Scientist: The target is the propanediol dehydratase reactivation protein of Enterobacteriaceae, possibly just one domain of it: MESNHNLPAIVITTLGCHISEWQHVLLGIEEEGIPWVVQEQEAGEVIYQAWLAASRSPLLVGIACDREKLIVHYKNLPHQRRFLR

The starting binder is a 123-residue nanobody: QVQLVESGGGLVQAGGSLRLSCAASGRTLSRYVMGWFRQAPGKERESVAAINLRDGNTHYADSVKGRFTISRDNSKNTVYLQMNSLKPEDTAVYYCAALDLTNIPTRADYDYWGQGTQVTVSS

Structure prediction before any mutation:
Amino acid sequence: MESNHNLPAIVITTLGCHISEWQHVLLGIEEEGIPWVVQEQEAGEVIYQAWLAASRSPLLVGIACDREKLIVHYKNLPHQRRFLR
Amino acid sequence: QVQLVESGGGLVQAGGSLRLSCAASGRTLSRYVMGWFRQAPGKERESVAAINLRDGNTHYADSVKGRFTISRDNSKNTVYLQMNSLKPEDTAVYYCAALDLTNIPTRADYDYWGQGTQVTVSS
């Protein structure tokens, strides 16, 4: 069951991976009751894609991941967070 | 519909400068992200710089930080890429692209693309 995209949501971009490879991050988001939407792409630069996802998110939070790393970008904050697999 | 036209490309010696322009027609882009991309022969297209026109926030690829500046004209539907300290590695076709921030995300990243302008940096 996908998150309800009619509500403000975190935007998550996957780059050549399935979002299930990052299940622990998703579980944390769902435990906080935060809506999310996923867009899939075959390739891309993860840092740029996290920035772009944040630009698209009404919640000002964007996430991008590939098979090796996941980047969280908070719009209006001075840092990104990186998670390794 | 939005149409994007790049201009300002050309041949320049290493260390030189060029200013690319991307003129948009069809609608006002105040709720768009505008991006510059480049593609060199035999390589994949890569993002170079982007600007969120809603709030002015920018992003740069590491390879161009400090040398390239993306900007906009507040009175026009035009975005610029000032390219300074150019290197032969910057040789590519440069594309302007626009993403409507109100669209639901899809597989395609940007909604509109220009046809590209060639930048050649000679040593």

Numbering sequentially along each chain, with no antibody scheme, where does it sit?

Colleague: Mainly on a target helix carrying I47, Y48, W51, L52, S55 and R56. The nanobody's CDR2 also reaches target K75, and its CDR3 reaches target Q39 on a strand. All the structures and outcomes here are computed, and none is measured.

Scientist: In the nanobody's CDR3, L101 lies against target S55 and R56. What does L101→Q do?

Colleague: It is predicted to be deleterious. Glutamine only grazes S55 and loses R56. A polar amide probably suits the hydrocarbon stretch of that arginine less well than leucine does.

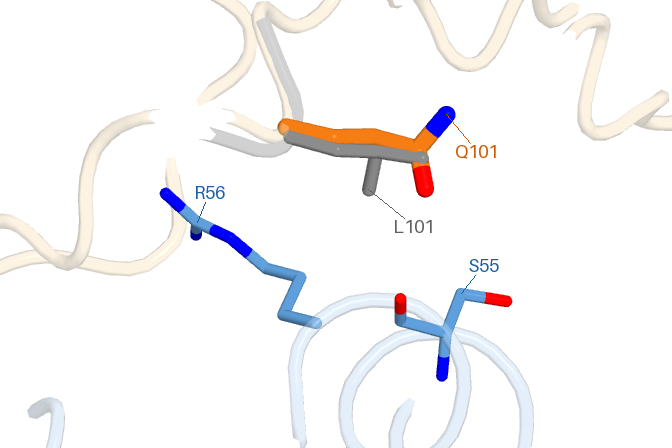
L101→Q beside target S55 and R56, with the old side chain gray, the new one orange and target residues blue. Each close-up shows one of several predicted models, with close polar atoms joined by dashes; the discussion ignores those that don't recur across predictions.

Scientist: And replacing the same leucine with a ring, L101→Y?

Colleague: That mutant scores below the starting design. It cannot be placed reliably on the target, so bulk is only a guess at the cause.

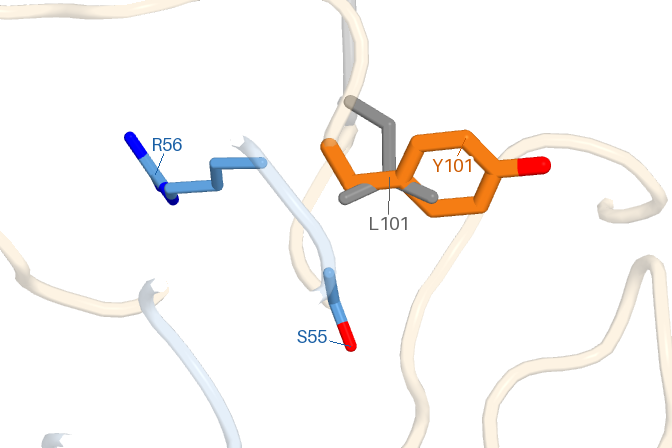
L101→Y with target S55 and R56.

Scientist: Further along CDR3, T106 just brushes target Q39 and R56. What about T106→S?

Colleague: The edit is predicted to be beneficial and is carried forward. Binder S106 and A108 now hydrogen-bond to target E40, backbone to backbone, and binder I104 meets Q39, while P105 loses side-chain contacts. Dropping the methyl branch may let the loop settle along the strand's edge.

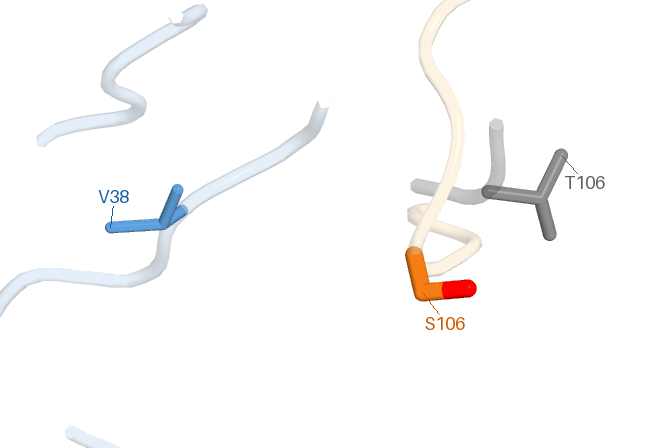
T106→S near target V38.

Scientist: Besides that backbone bond, A108 touches target Q39 and Q41. How does A108→Y compare?

Colleague: It scores below the best design so far. Tyrosine still touches both glutamines, but positions 106 and 108 lose their bonds to E40. The ring probably holds the loop off the strand.

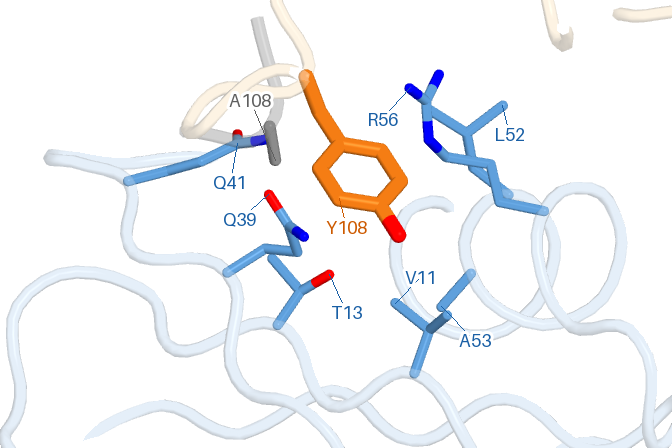
A108→Y among target V11, T13, Q39, Q41, L52, A53 and R56.

Scientist: A50 in CDR2 touches target W51, and S106 bonds to the E40 backbone. What comes of A50→P/S106→R?

Colleague: Together they are predicted to be neutral, and neither is kept. Proline touches target Y48 as well as W51, and arginine retains the backbone bond while adding a salt bridge to E40. The extra contacts bring no net gain, for reasons they don't reveal.

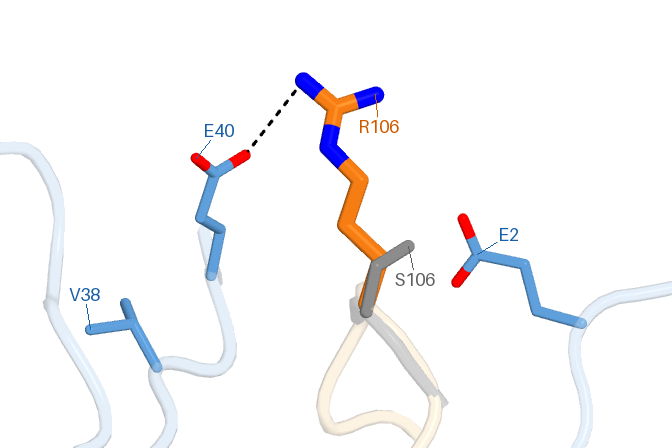
S106→R with target E2, V38 and E40.

Scientist: Take L101→F/S106→Y, replacing the leucine on target S55 and R56 and the serine at E40.

Colleague: This mutant scores far below the best design so far. Phenylalanine keeps only R56, and tyrosine trades the E40 bond for target V11, V37 and R56. Binder P105 also loses a backbone bond to Q39. The loop seems displaced, though either ring could be responsible.

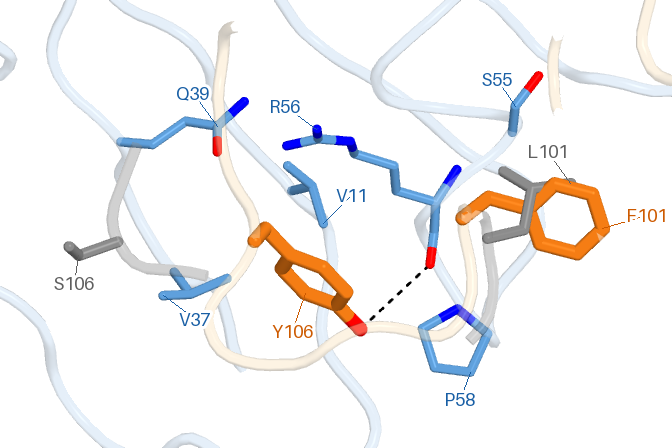
L101→F/S106→Y with target V11, V37, Q39, S55, R56 and P58, the old binder laid onto the new pose.

Scientist: N52 in CDR2 rests against target W51. How does N52→Y fare?

Colleague: It is predicted to be very harmful, and no dependable binding arrangement emerges. There may be too little room beside the tryptophan for another ring.

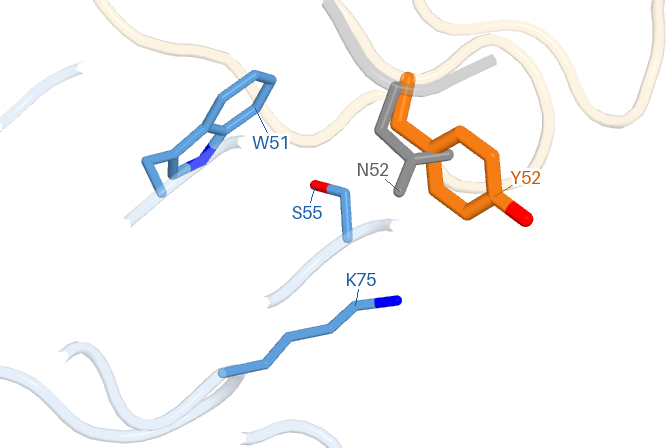
N52→Y laid onto the earlier design's pose, with target W51, S55 and K75.

Scientist: In CDR3, R107 skims target Q39, E40, E42 and R56, while Y110 hydrogen-bonds to Y48 and lies against Y48 and L52. What about R107→Y/Y110→R?

Colleague: The pair is predicted to be strongly deleterious. Y107 only grazes target Q41, R110 finds no lasting partner, and binder L99 comes away from L52 and R56. A charge may be ill suited to the nonpolar patch at Y48 and L52, but the two edits can't be separated.

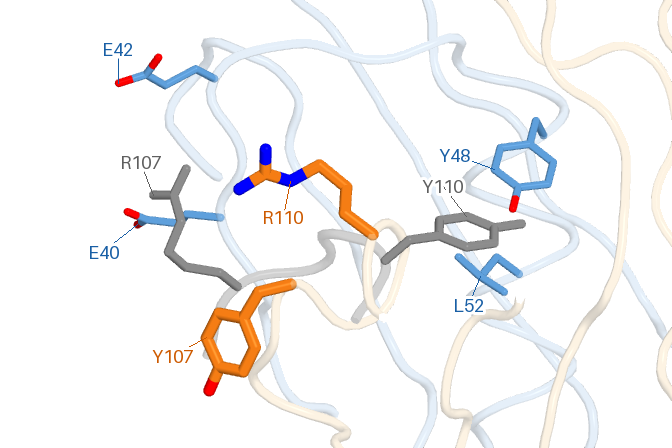
R107→Y/Y110→R with target E40, E42, Y48 and L52.

Scientist: Back at the alanine that contacts target Q39, E40 and Q41, what does A108→T do?

Colleague: It scores below the best design so far. Threonine loses Q39 and the E40 backbone bond, and hardly reaches Q41. Even a small branch seems to interfere with the loop's close approach.

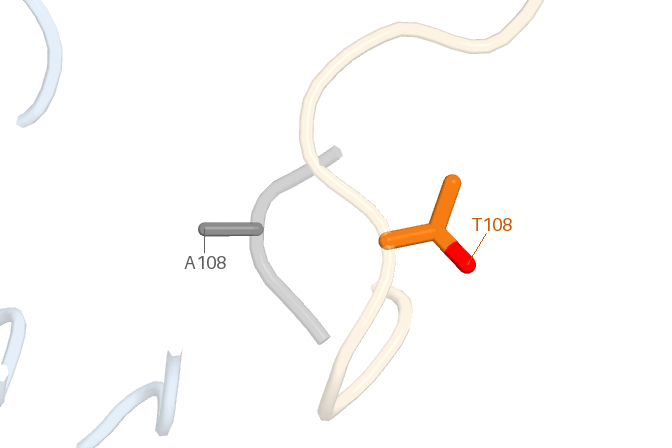
A108→T, with the old binder laid onto the new pose and no target residue close enough to draw.

Scientist: And S106→P, at the serine bonded to target E40?

Colleague: The prediction is that it's harmful. Proline just brushes target Q39, and both 106 and 108 lose their E40 bonds. Its lack of a backbone NH and its rigid ring are likely causes.

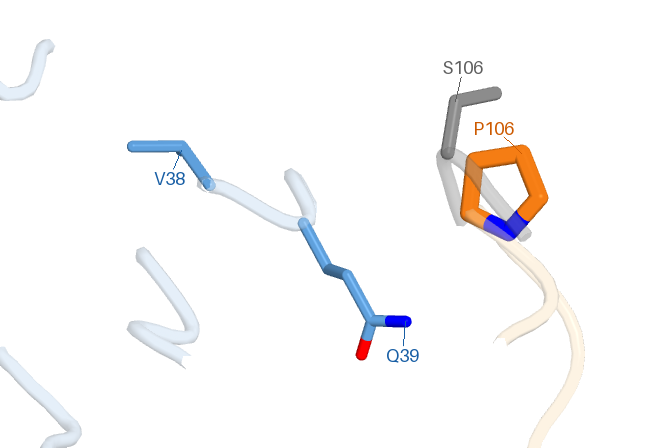
S106→P with target V38 and Q39.

Scientist: V33 in CDR1 touches target W51 and L52, and binder N52 touches W51. What happens with V33→F/N52→Y?

Colleague: The mutant scores far below the best design so far and has no trustworthy placement. N52→Y does that alone, so we learn little about phenylalanine at 33.

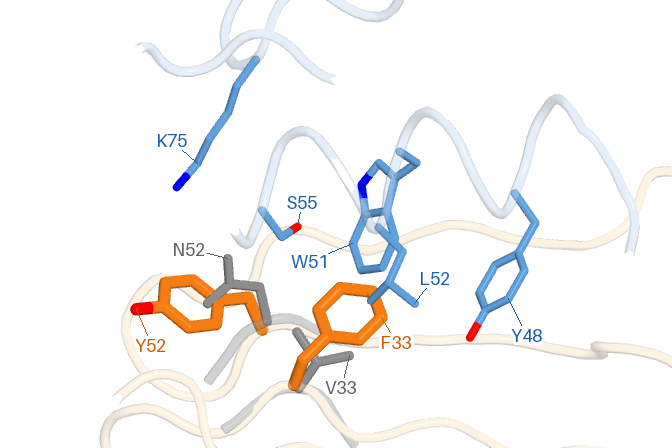
V33→F/N52→Y laid onto the earlier design's pose, with target Y48, W51, L52, S55 and K75.

Scientist: What about Y110→I, at the tyrosine that meets target Y48 and L52?

Colleague: It is predicted to be highly deleterious, with the complex left uncertain. Being hydrophobic is evidently not enough. A short side chain branching next to the backbone may fit this spot poorly or distort CDR3.

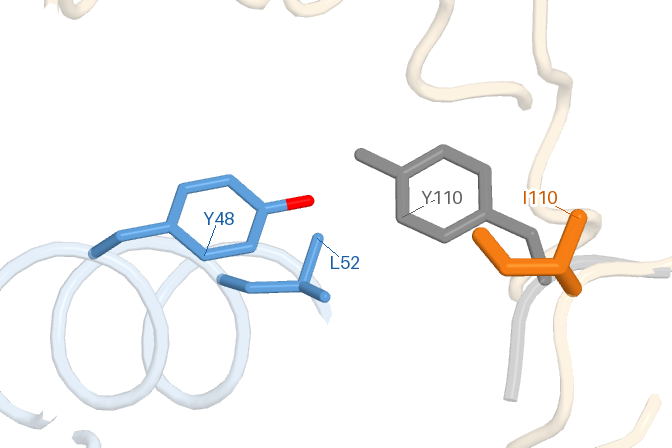
Y110→I laid onto the earlier design's pose, with target Y48 and L52.

Scientist: How does A108→F fare, again replacing the alanine at target Q39, E40 and Q41?

Colleague: It is predicted to be harmful. The ring keeps Q41 and reaches target Q49 and L52, but gives up Q39 and the E40 bond. Tyrosine, threonine and phenylalanine all lose that bond, which suggests this position needs to stay small.

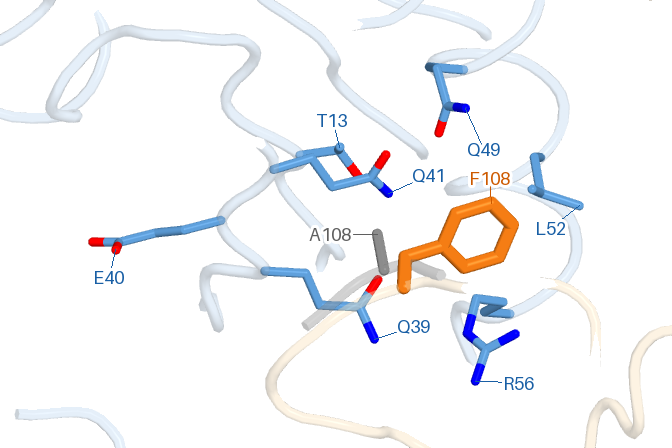
A108→F among target T13, Q39, E40, Q41, Q49, L52 and R56.

Scientist: H59 in CDR2 covers target I47, Y48 and W51, and L99 in CDR3 touches L52 and R56. What about H59→L/L99→E?

Colleague: Together they score below the best design so far. L59 keeps the histidine's partners, and E99 forms a salt bridge with R56 but leaves L52. The nanobody shifts, and its I104 and P105 lose contacts with target Q39. The bridge may not repay the lost packing, though neither edit is isolated.

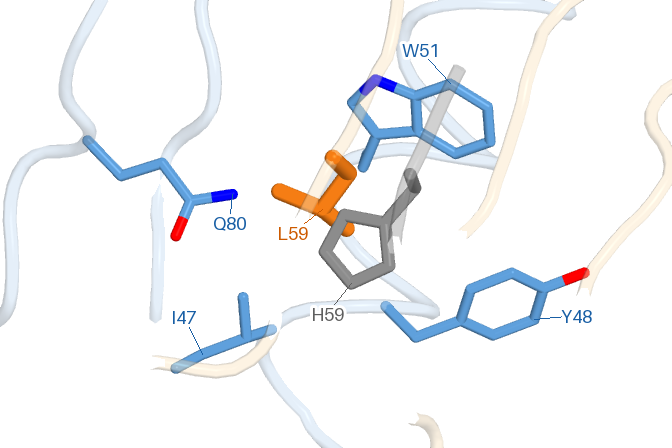
H59→L with target I47, Y48, W51 and Q80.

Scientist: N57 in CDR2 is in slight contact with target W51 and K75, and L101 sits on S55 and R56. What does N57→D/L101→I give?

Colleague: The pair is predicted to be helpful, and both edits are kept. D57 lies against W51, hydrogen-bonds to it and forms a salt bridge with K75. I101 stays on R56, and the backbone of binder D100 gains a bond to that arginine. An acid beside a lysine is an appealing explanation, but isoleucine may contribute too.

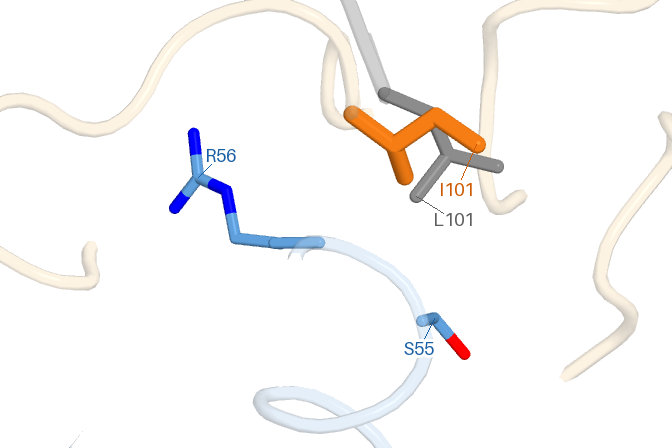
L101→I with target S55 and R56.

Scientist: P105 bonds through its backbone to target Q39, and Y110 still meets Y48 and L52. What about P105→G/Y110→M?

Colleague: They are predicted to be harmless, with no gain, so neither is adopted. Glycine only skims Q39 and methionine only skims Y48, while framework S47 gains hydrogen bonds to target E45. Those may compensate. In this pairing at least, 110 can do without a ring.

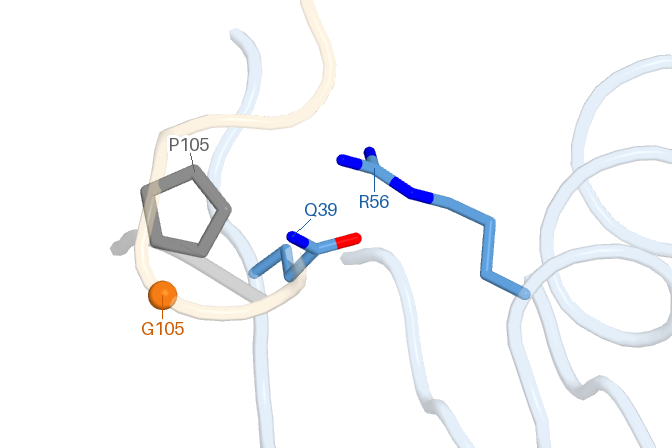
P105→G with target Q39 and R56.

Scientist: M34 in CDR1 has no persistent contact with the target. What does M34→I do?

Colleague: It scores above the best design so far and is carried forward. Isoleucine makes no lasting contact either, though binder P105 now touches target R56. This position usually faces the nanobody's core, so it might steady the loops, but the contacts don't explain the gain.

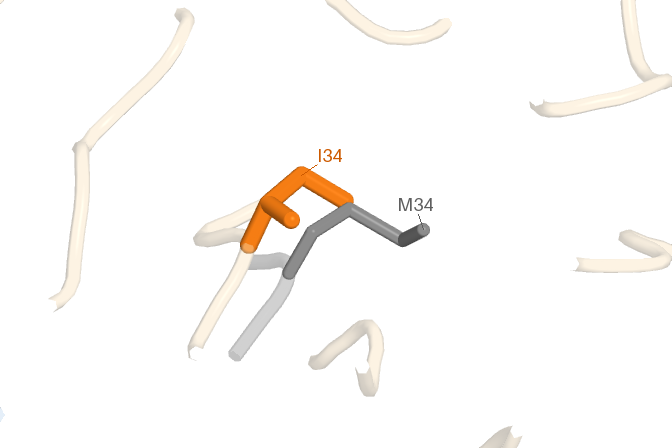
M34→I, with no target residue close enough to draw.

Scientist: And L99→T, at the leucine spanning target L52 and R56?

Colleague: That is predicted to be deleterious. Threonine hydrogen-bonds to R56 but loses L52. Binder D100 and N103 lose backbone bonds to R56, and R107 loses one to Q39. As with glutamate, a polar contact seems a poor exchange for leucine's packing.

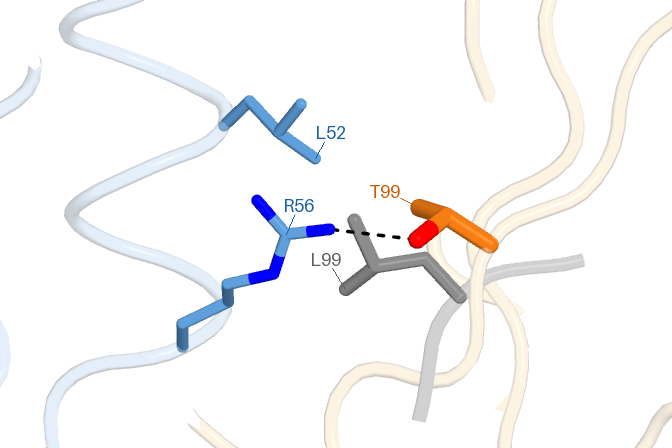
L99→T with target L52 and R56.

Scientist: Y110 lies against target Y48 and L52 and hydrogen-bonds to Y48. What about removing its hydroxyl with Y110→F?

Colleague: The edit is predicted to be neutral, so tyrosine stays. Phenylalanine keeps the packing on both residues without the hydrogen bond, suggesting that the hydroxyl adds little.

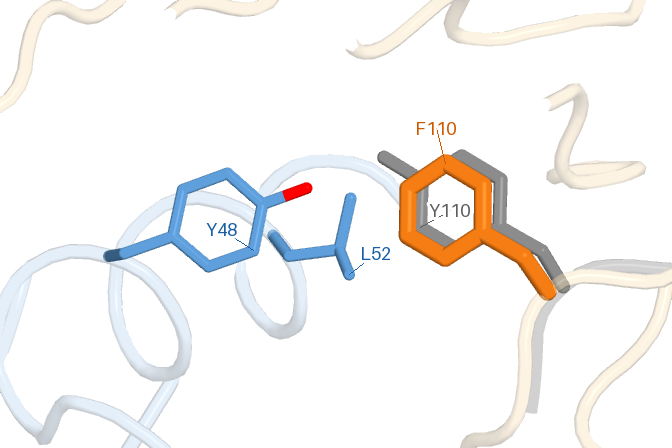
Y110→F with target Y48 and L52.

Scientist: Which design comes out best overall?

Colleague: The one carrying M34→I/N57→D/L101→I/T106→S. It scores far above the start, and its interface is predicted with confidence. Its sequence is: QVQLVESGGGLVQAGGSLRLSCAASGRTLSRYVIGWFRQAPGKERESVAAINLRDGDTHYADSVKGRFTISRDNSKNTVYLQMNSLKPEDTAVYYCAALDITNIPSRADYDYWGQGTQVTVSS

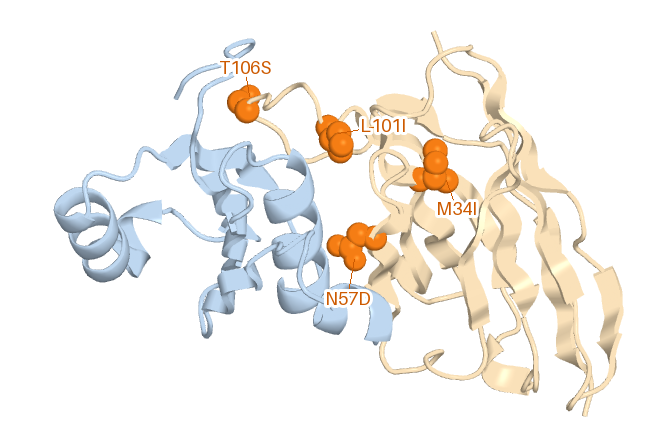
The final complex, with the target pale blue, the binder pale orange and the side chains that differ from the start as orange spheres.

Scientist: So what does this target want from a binder?

Colleague: The predictions favor covering its helix while running CDR3 along its strand at Q39 to Q41. Binder V33, A50 and H59 surround target W51, and the acids D55 and D57 pair with K75. Aliphatic side chains suit 99 and 101, around target L52, S55 and R56. Tyrosine or phenylalanine suits 110, against Y48 and L52, with methionine tolerated alongside P105→G. Serine at 106 and alanine at 108 allow backbone bonds to target E40, and arginine at 106 preserves them when paired with A50→P. Away from the interface, isoleucine is favored at 34.

The predictions argue against tyrosine at 52, polar or aromatic replacements at 101, polar ones at 99, proline at 106, enlarging 108, and isoleucine at 110. A new side-chain contact tends not to pay when it costs CDR3 its backbone bonds to the strand.